Student: The target is a DUF3489 domain-containing protein from Alphaproteobacteria.

Target sequence: MAKTSKAKTKTAQKRKAPAKAKTPGTRANSKQAQLIEMLKRPEGATIDEIVKKFDWQAHTVRGALAGALKKKLGLNVQSEKVEGRGRVYRIKA

Starting nanobody, numbered sequentially like the target: EVQLVESGGGVVQPGGSLRLSCVASRITVSSRDMAWYRQTPGNQRDWLATIYSSGTIAYADSVKGRFTVSRDNAKNTVYLQMNSLRPEDTALYYCRDYDTDYWGQGTLVTVSS

In silico complex, binder last:
Amino acid sequence: MAKTSKAKTKTAQKRKAPAKAKTPGTRANSKQAQLIEMLKRPEGATIDEIVKKFDWQAHTVRGALAGALKKKLGLNVQSEKVEGRGRVYRIKA
Amino acid sequence: EVQLVESGGGVVQPGGSLRLSCVASRITVSSRDMAWYRQTPGNQRDWLATIYSSGTIAYADSVKGRFTVSRDNAKNTVYLQMNSLRPEDTALYYCRDYDTDYWGQGTLVTVSS
């Protein structure tokens, strides 16, 4: 039996905090869910506002809008140019 | 639990100005997306303006140029400065914290000649 050459378990002090099993929302309140709620607001959001809100890069934001939300989830993601604010994205019913 | 208390409403003539305040408790307004809405009888609440936690501000077209949102973090307060008021601005004005479902109680603005 090959021993797992396990490294070390360093008893490392286990002080790794246990992930508190009841930390709710660690996956249910994803950034994707937060983005969906942001886009349902009457004001919608621009790419830059989403970048600042989630600290994402712009290409990640565009991938979420076109890929995850629109294509994978089928959400009605629309956009329009708004003078002085830029292209504003919203989720419509 | 979050509480939002609006104040500053009153009766004003067309062309006049008012400043509304929204004092928050149990949250820090600078870390939230905060918004102003208004409602007339028989209608849904209409969005007017949002100040994002980042400090970016968005306005509805109907009030752009006449209304200004600001906040005072030391007083944990969001303001709505309303200028060039018109009779159609008569409404109950609410502030909202987007992270919760709570609304403030509203403050009444009446613009009448």

Tutor: All structures and binding effects here are predictions from modelled interfaces, not measurements.

Student: What does Y52S do in the binder's CDR2?

Tutor: It is predicted to be strongly deleterious. The tyrosine lies against target M38 and E49 and hydrogen-bonds to R85 and the G44 backbone. Serine gives no reliable pose, probably because it cannot fill the ring's space.

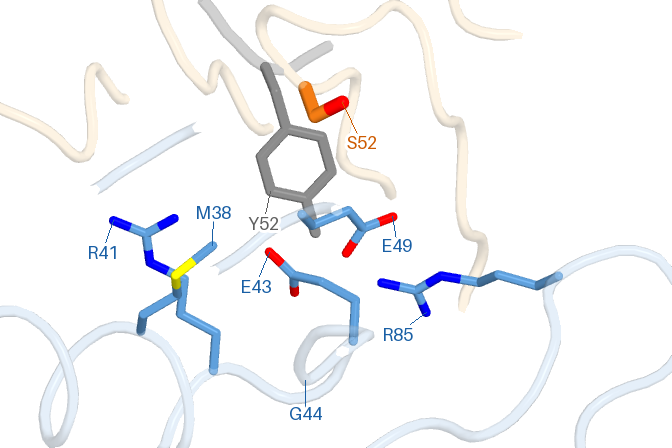
Y52S near target M38, G44, E49 and R85, with the old side chain gray, the new one orange and target residues blue. Only one of the repeated predictions is pictured each time, with dashes for its possible hydrogen bonds; the discussion ignores those that don't recur across predictions.

Student: What about R32N in CDR1?

Tutor: This mutant is predicted to bind better and becomes the working design. Neither side chain keeps a stable contact with the target, so the contacts do not explain the gain.

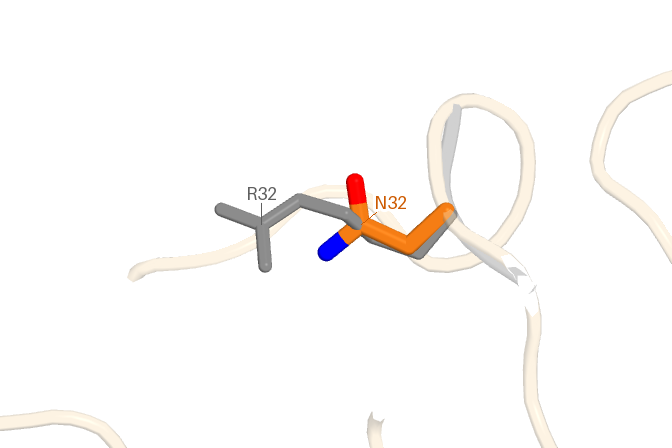
R32N, with the old binder laid onto the new pose and no target residue close enough to draw.

Student: And A58S+D99F+D101P, across CDR2 and CDR3?

Tutor: The combination is expected to hurt badly. Binder A58 rests against target R85 and binder D99 forms a salt bridge with target K53, while binder D101 has no lasting partner. The mutant cannot be placed reliably. Losing the charge pair may matter, but the replacements are not separated.

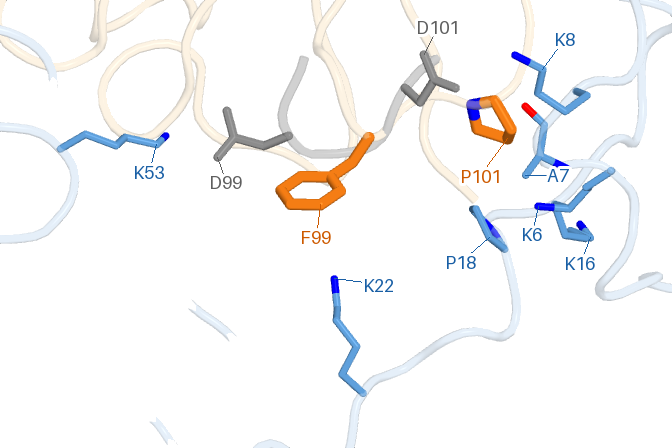
D99F+D101P laid onto the earlier pose, with target residues including K22 and K53.

Student: How does Y98K in CDR3 fare?

Tutor: It is predicted to bind far worse. The tyrosine sits against target R41 and E43 and hydrogen-bonds to E43. Lysine could in principle pair with that glutamate, yet no dependable pose emerges, suggesting that charge cannot stand in for tyrosine's fit.

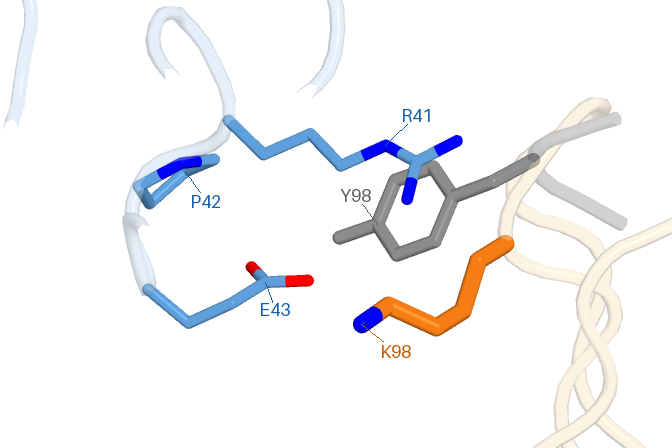
Y98K beside target R41, P42 and E43.

Student: What happens with T56W+A58W+Y102Q?

Tutor: It is predicted to be neutral, so the working design stays. In CDR2, W56 extends threonine's contact with target E49 to D48 and K52, while binder W58 keeps target R85. The pose shifts, and binder W58 and Y52 both gain hydrogen bonds to target E49. CDR3 position 102 has no steady partner either way. The added contacts bring no evident advantage.

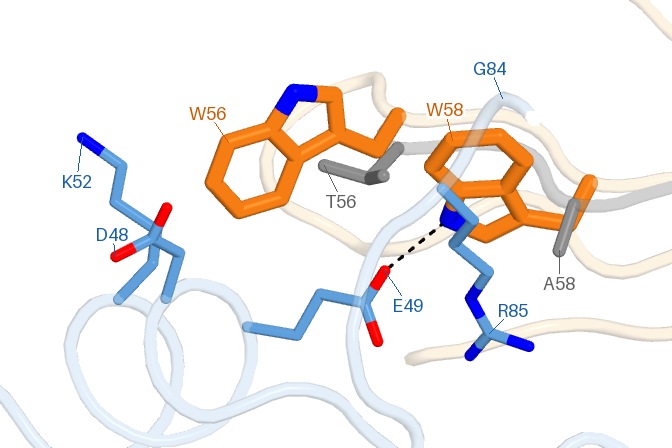
T56W+A58W with target D48, E49, K52 and R85.

Student: And Y52W+S53A+S54G, all in CDR2?

Tutor: Together they are predicted to be highly deleterious. Tryptophan touches target M38, E43 and E49 but lacks tyrosine's hydrogen bonds. Binder position 53 loses a faint contact with target K53, and position 54 loses target K52. The binder also moves, and target K53 loses both its packing with binder D33 and its salt bridge with binder D99. The bulkier ring may be responsible, though it is not isolated.

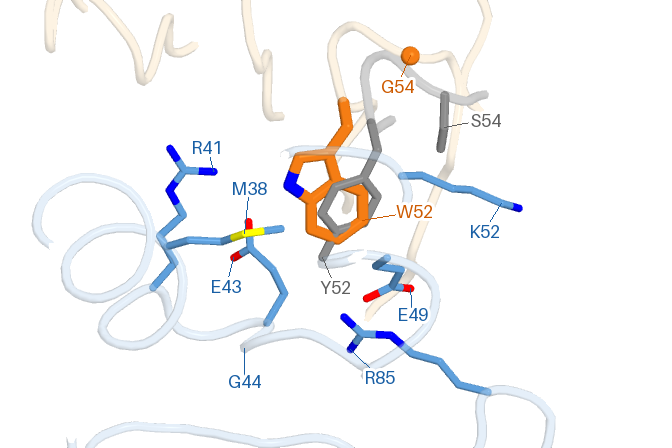
Y52W+S54G among target M38, E43, E49 and K52.

Student: What does Y98V do?

Tutor: It is expected to hurt severely, and the model finds no convincing arrangement. Short, branched valine cannot hydrogen-bond to target E43 through its side chain, and probably cannot cover target R41 as the ring does.

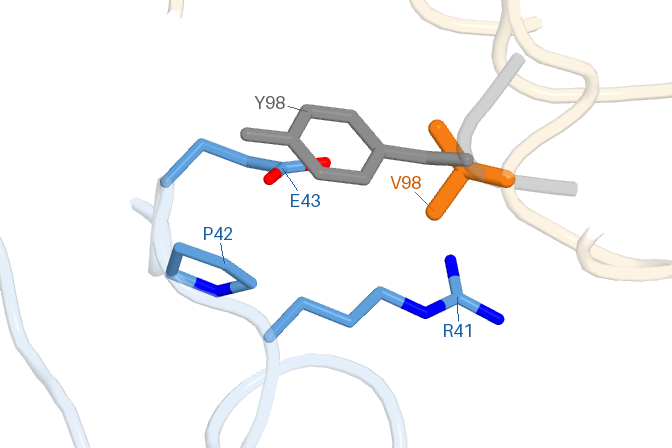
Y98V near target R41, P42 and E43.

Student: How about T50H+S54K+Y98E?

Tutor: This mutant is predicted to bind much worse, with no trustworthy pose. Binder T50, in CDR2, and Y98 both hydrogen-bond to target E43, and both are replaced. Glutamate near target E43 and lysine near target K52 might also be repelled, but the blame cannot be divided.

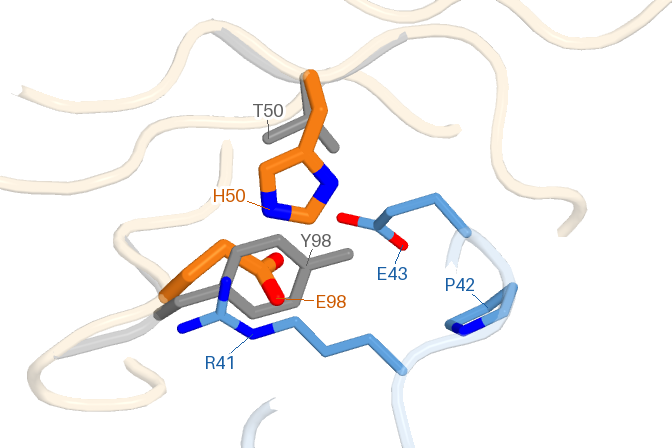
T50H+Y98E laid onto the earlier pose beside target R41, P42 and E43.

Student: And S54H alone?

Tutor: It is predicted to be deleterious. Histidine still meets target K52, but the pose changes: binder T50 loses its packing against target E43, and binder Y52 its hydrogen bond to target G44. The larger side chain seems to disturb its neighbours' fit.

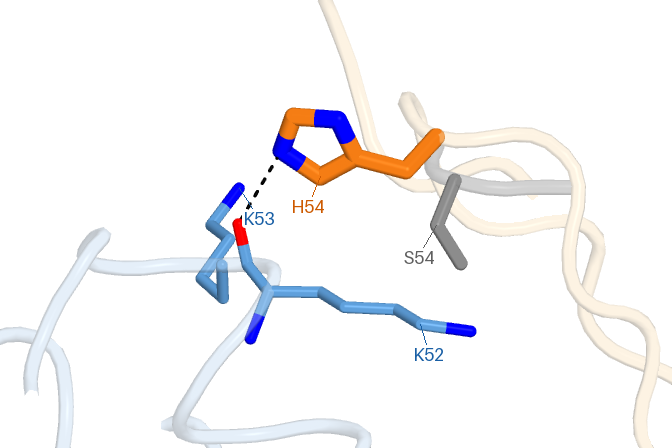
S54H with target K52 and K53.

Student: What comes of Y52L+A58Y+T100E?

Tutor: A large loss of binding is predicted. The mutant removes the aromatic ring beside target M38 and E49, adds bulk beside target R85, and puts a charge at a CDR3 position with no regular contact. Its placement is too uncertain to show which matters.

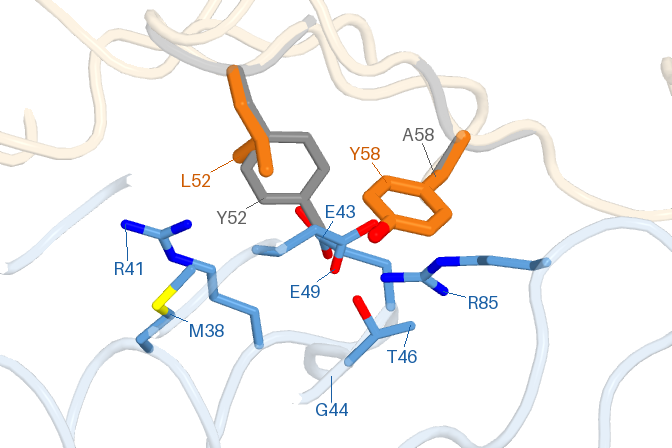
Y52L+A58Y laid onto the earlier pose near target M38, E49 and R85.

Student: What about A58G?

Tutor: It is expected to hurt greatly. Glycine removes just the methyl group that meets target R85, yet no well-defined pose remains. That small contact may matter, or glycine may loosen the backbone.

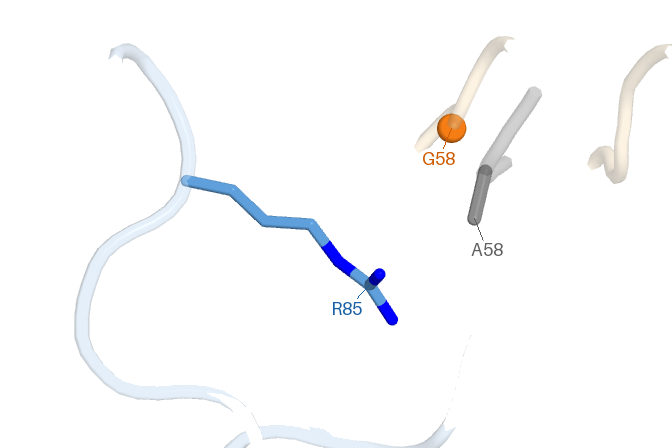
A58G beside target R85.

Student: What does Y98F do?

Tutor: It is predicted to bind far worse. Phenylalanine keeps the ring and lacks only the hydroxyl, yet the mutant has no reliable placement. This suggests that tyrosine's hydrogen bond to target E43 is important, and that a ring against target R41 and E43 is not enough.

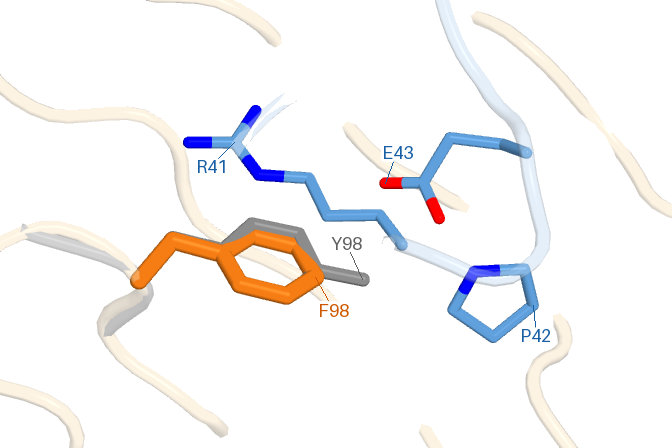
Y98F laid onto the earlier pose beside target R41, P42 and E43.

Student: And T56N?

Tutor: This replacement is predicted to be beneficial and joins R32N in the working design. Threonine only rests against target E49. Asparagine keeps that contact and adds hydrogen bonds to target D48 and E49, so its amide appears well suited to this charged patch of helix.

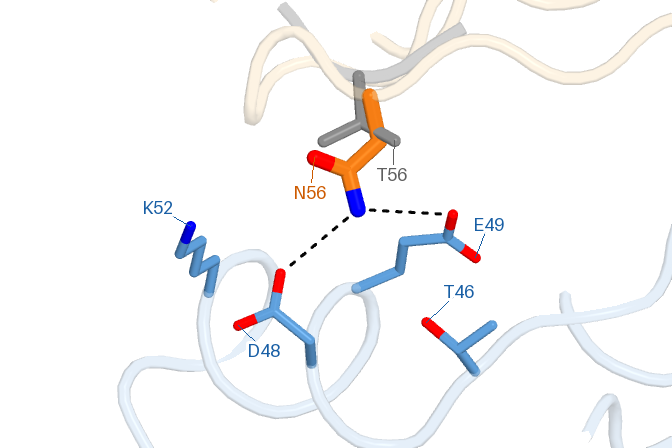
T56N with target T46, D48, E49 and K52.

Student: How does A58I fare?

Tutor: It is predicted to bind worse. Isoleucine contacts target E43 instead of R85. Framework Y37 gains a contact with target P42, but binder T50 and S54 lose their packing against target E43 and K52, and binder Y52 loses its bond to target G44. Branching may be the trouble more than size, since tryptophan here is tolerated in combination.

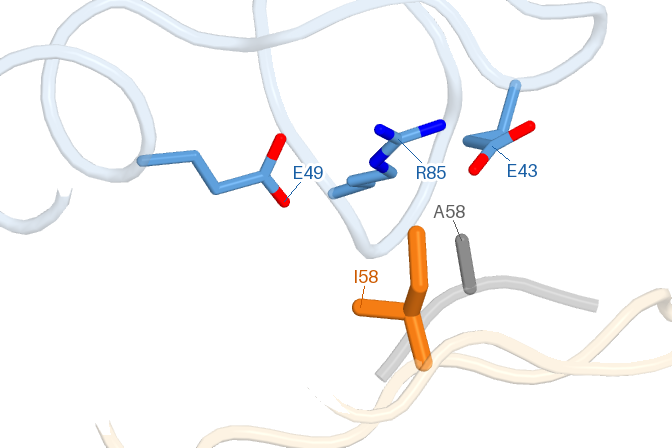
A58I near target E43, E49 and R85.

Student: What happens with Y52F+S54G+T100N?

Tutor: The set is expected to help, and all three enter the working design. Phenylalanine stays against target M38 and E49 without tyrosine's hydrogen bonds, suggesting that here the ring matters more than the hydroxyl. Glycine only grazes target K52, and binder position 100 still lacks a stable partner. Binder N56 trades its hydrogen bond to target E49 for one to K52, and binder Y37 gains target P42. No single replacement can take the credit.

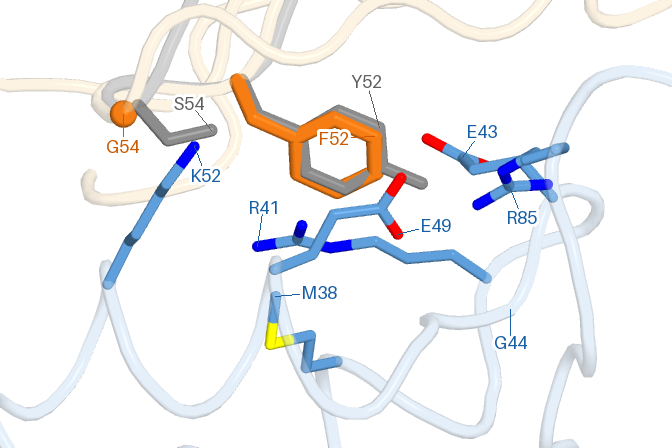
Y52F+S54G among target M38, G44, E49, K52 and R85.

Student: And D99A?

Tutor: It is predicted to be strongly deleterious. The salt bridge to target K53 disappears and the binder repositions. New contacts form, including a hydrogen bond from binder Y37 to target E43, but binder T50 loses its own bond to E43, and binder D33 and W47 lose their packing against target K53 and P42. The charge pair probably helps hold the whole interface in register.

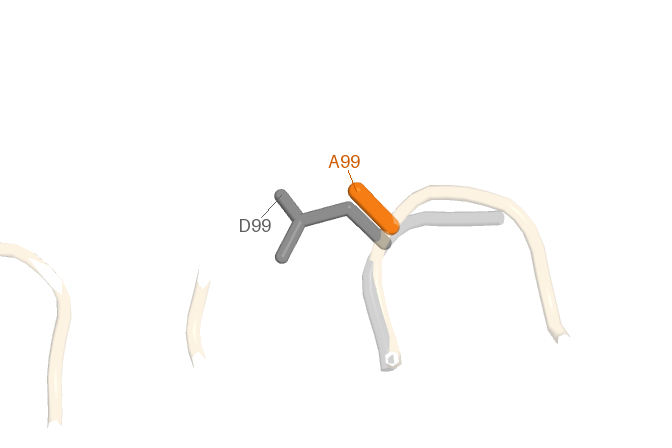
D99A, with the old binder laid onto the new pose and no target residue near enough to show.

Student: What does S31Y do in CDR1?

Tutor: It is predicted to be neutral and is not kept. Either side chain only brushes target K53, and binder Y37 loses its contact with target P42 at no evident cost.

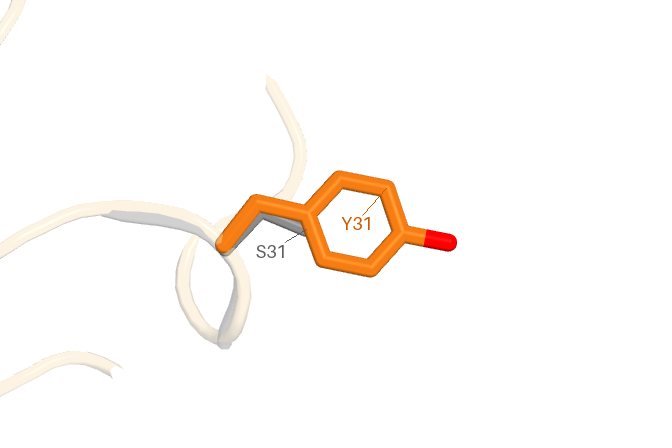
S31Y, with the old binder overlaid on the new pose and no target residue close enough to draw.

Student: Which design comes out best overall?

Tutor: The one carrying R32N+Y52F+S54G+T56N+T100N, which is predicted to bind far better than the start and has a confidently modelled interface.

Final sequence: EVQLVESGGGVVQPGGSLRLSCVASRITVSSNDMAWYRQTPGNQRDWLATIFSGGNIAYADSVKGRFTVSRDNAKNTVYLQMNSLRPEDTALYYCRDYDNDYWGQGTLVTVSS

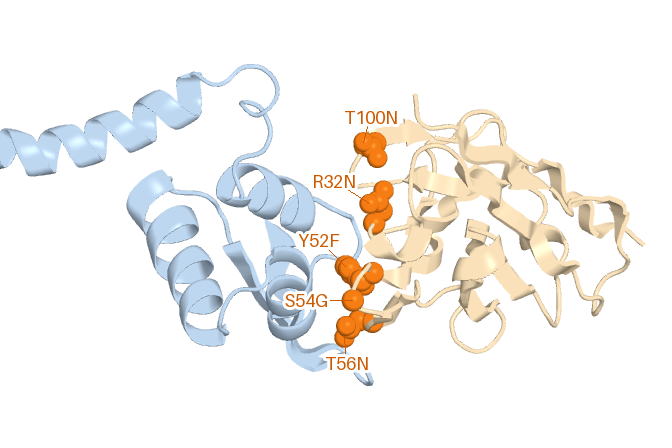
The final complex, with the target pale blue, the binder pale orange and side chains that differ from the start as orange spheres.

Student: What does this target want from a binder?

Tutor: The predictions favor acidic side chains facing its basic ones: binder D33 with target R41 and K53, and binder D99 with K53. Around target P42 and E43, they favor packing from framework Y37 and W47 and hydrogen bonds from binder T50 and Y98. Elsewhere on the binder, they prefer phenylalanine or tyrosine at 52 against target M38 and E49, an amide at 56 beside target D48 and K52, and alanine at 58 against target R85. They disfavor serine at 52, histidine at 54, glycine or isoleucine at 58, removing the charge at 99, and replacing Y98, even with phenylalanine.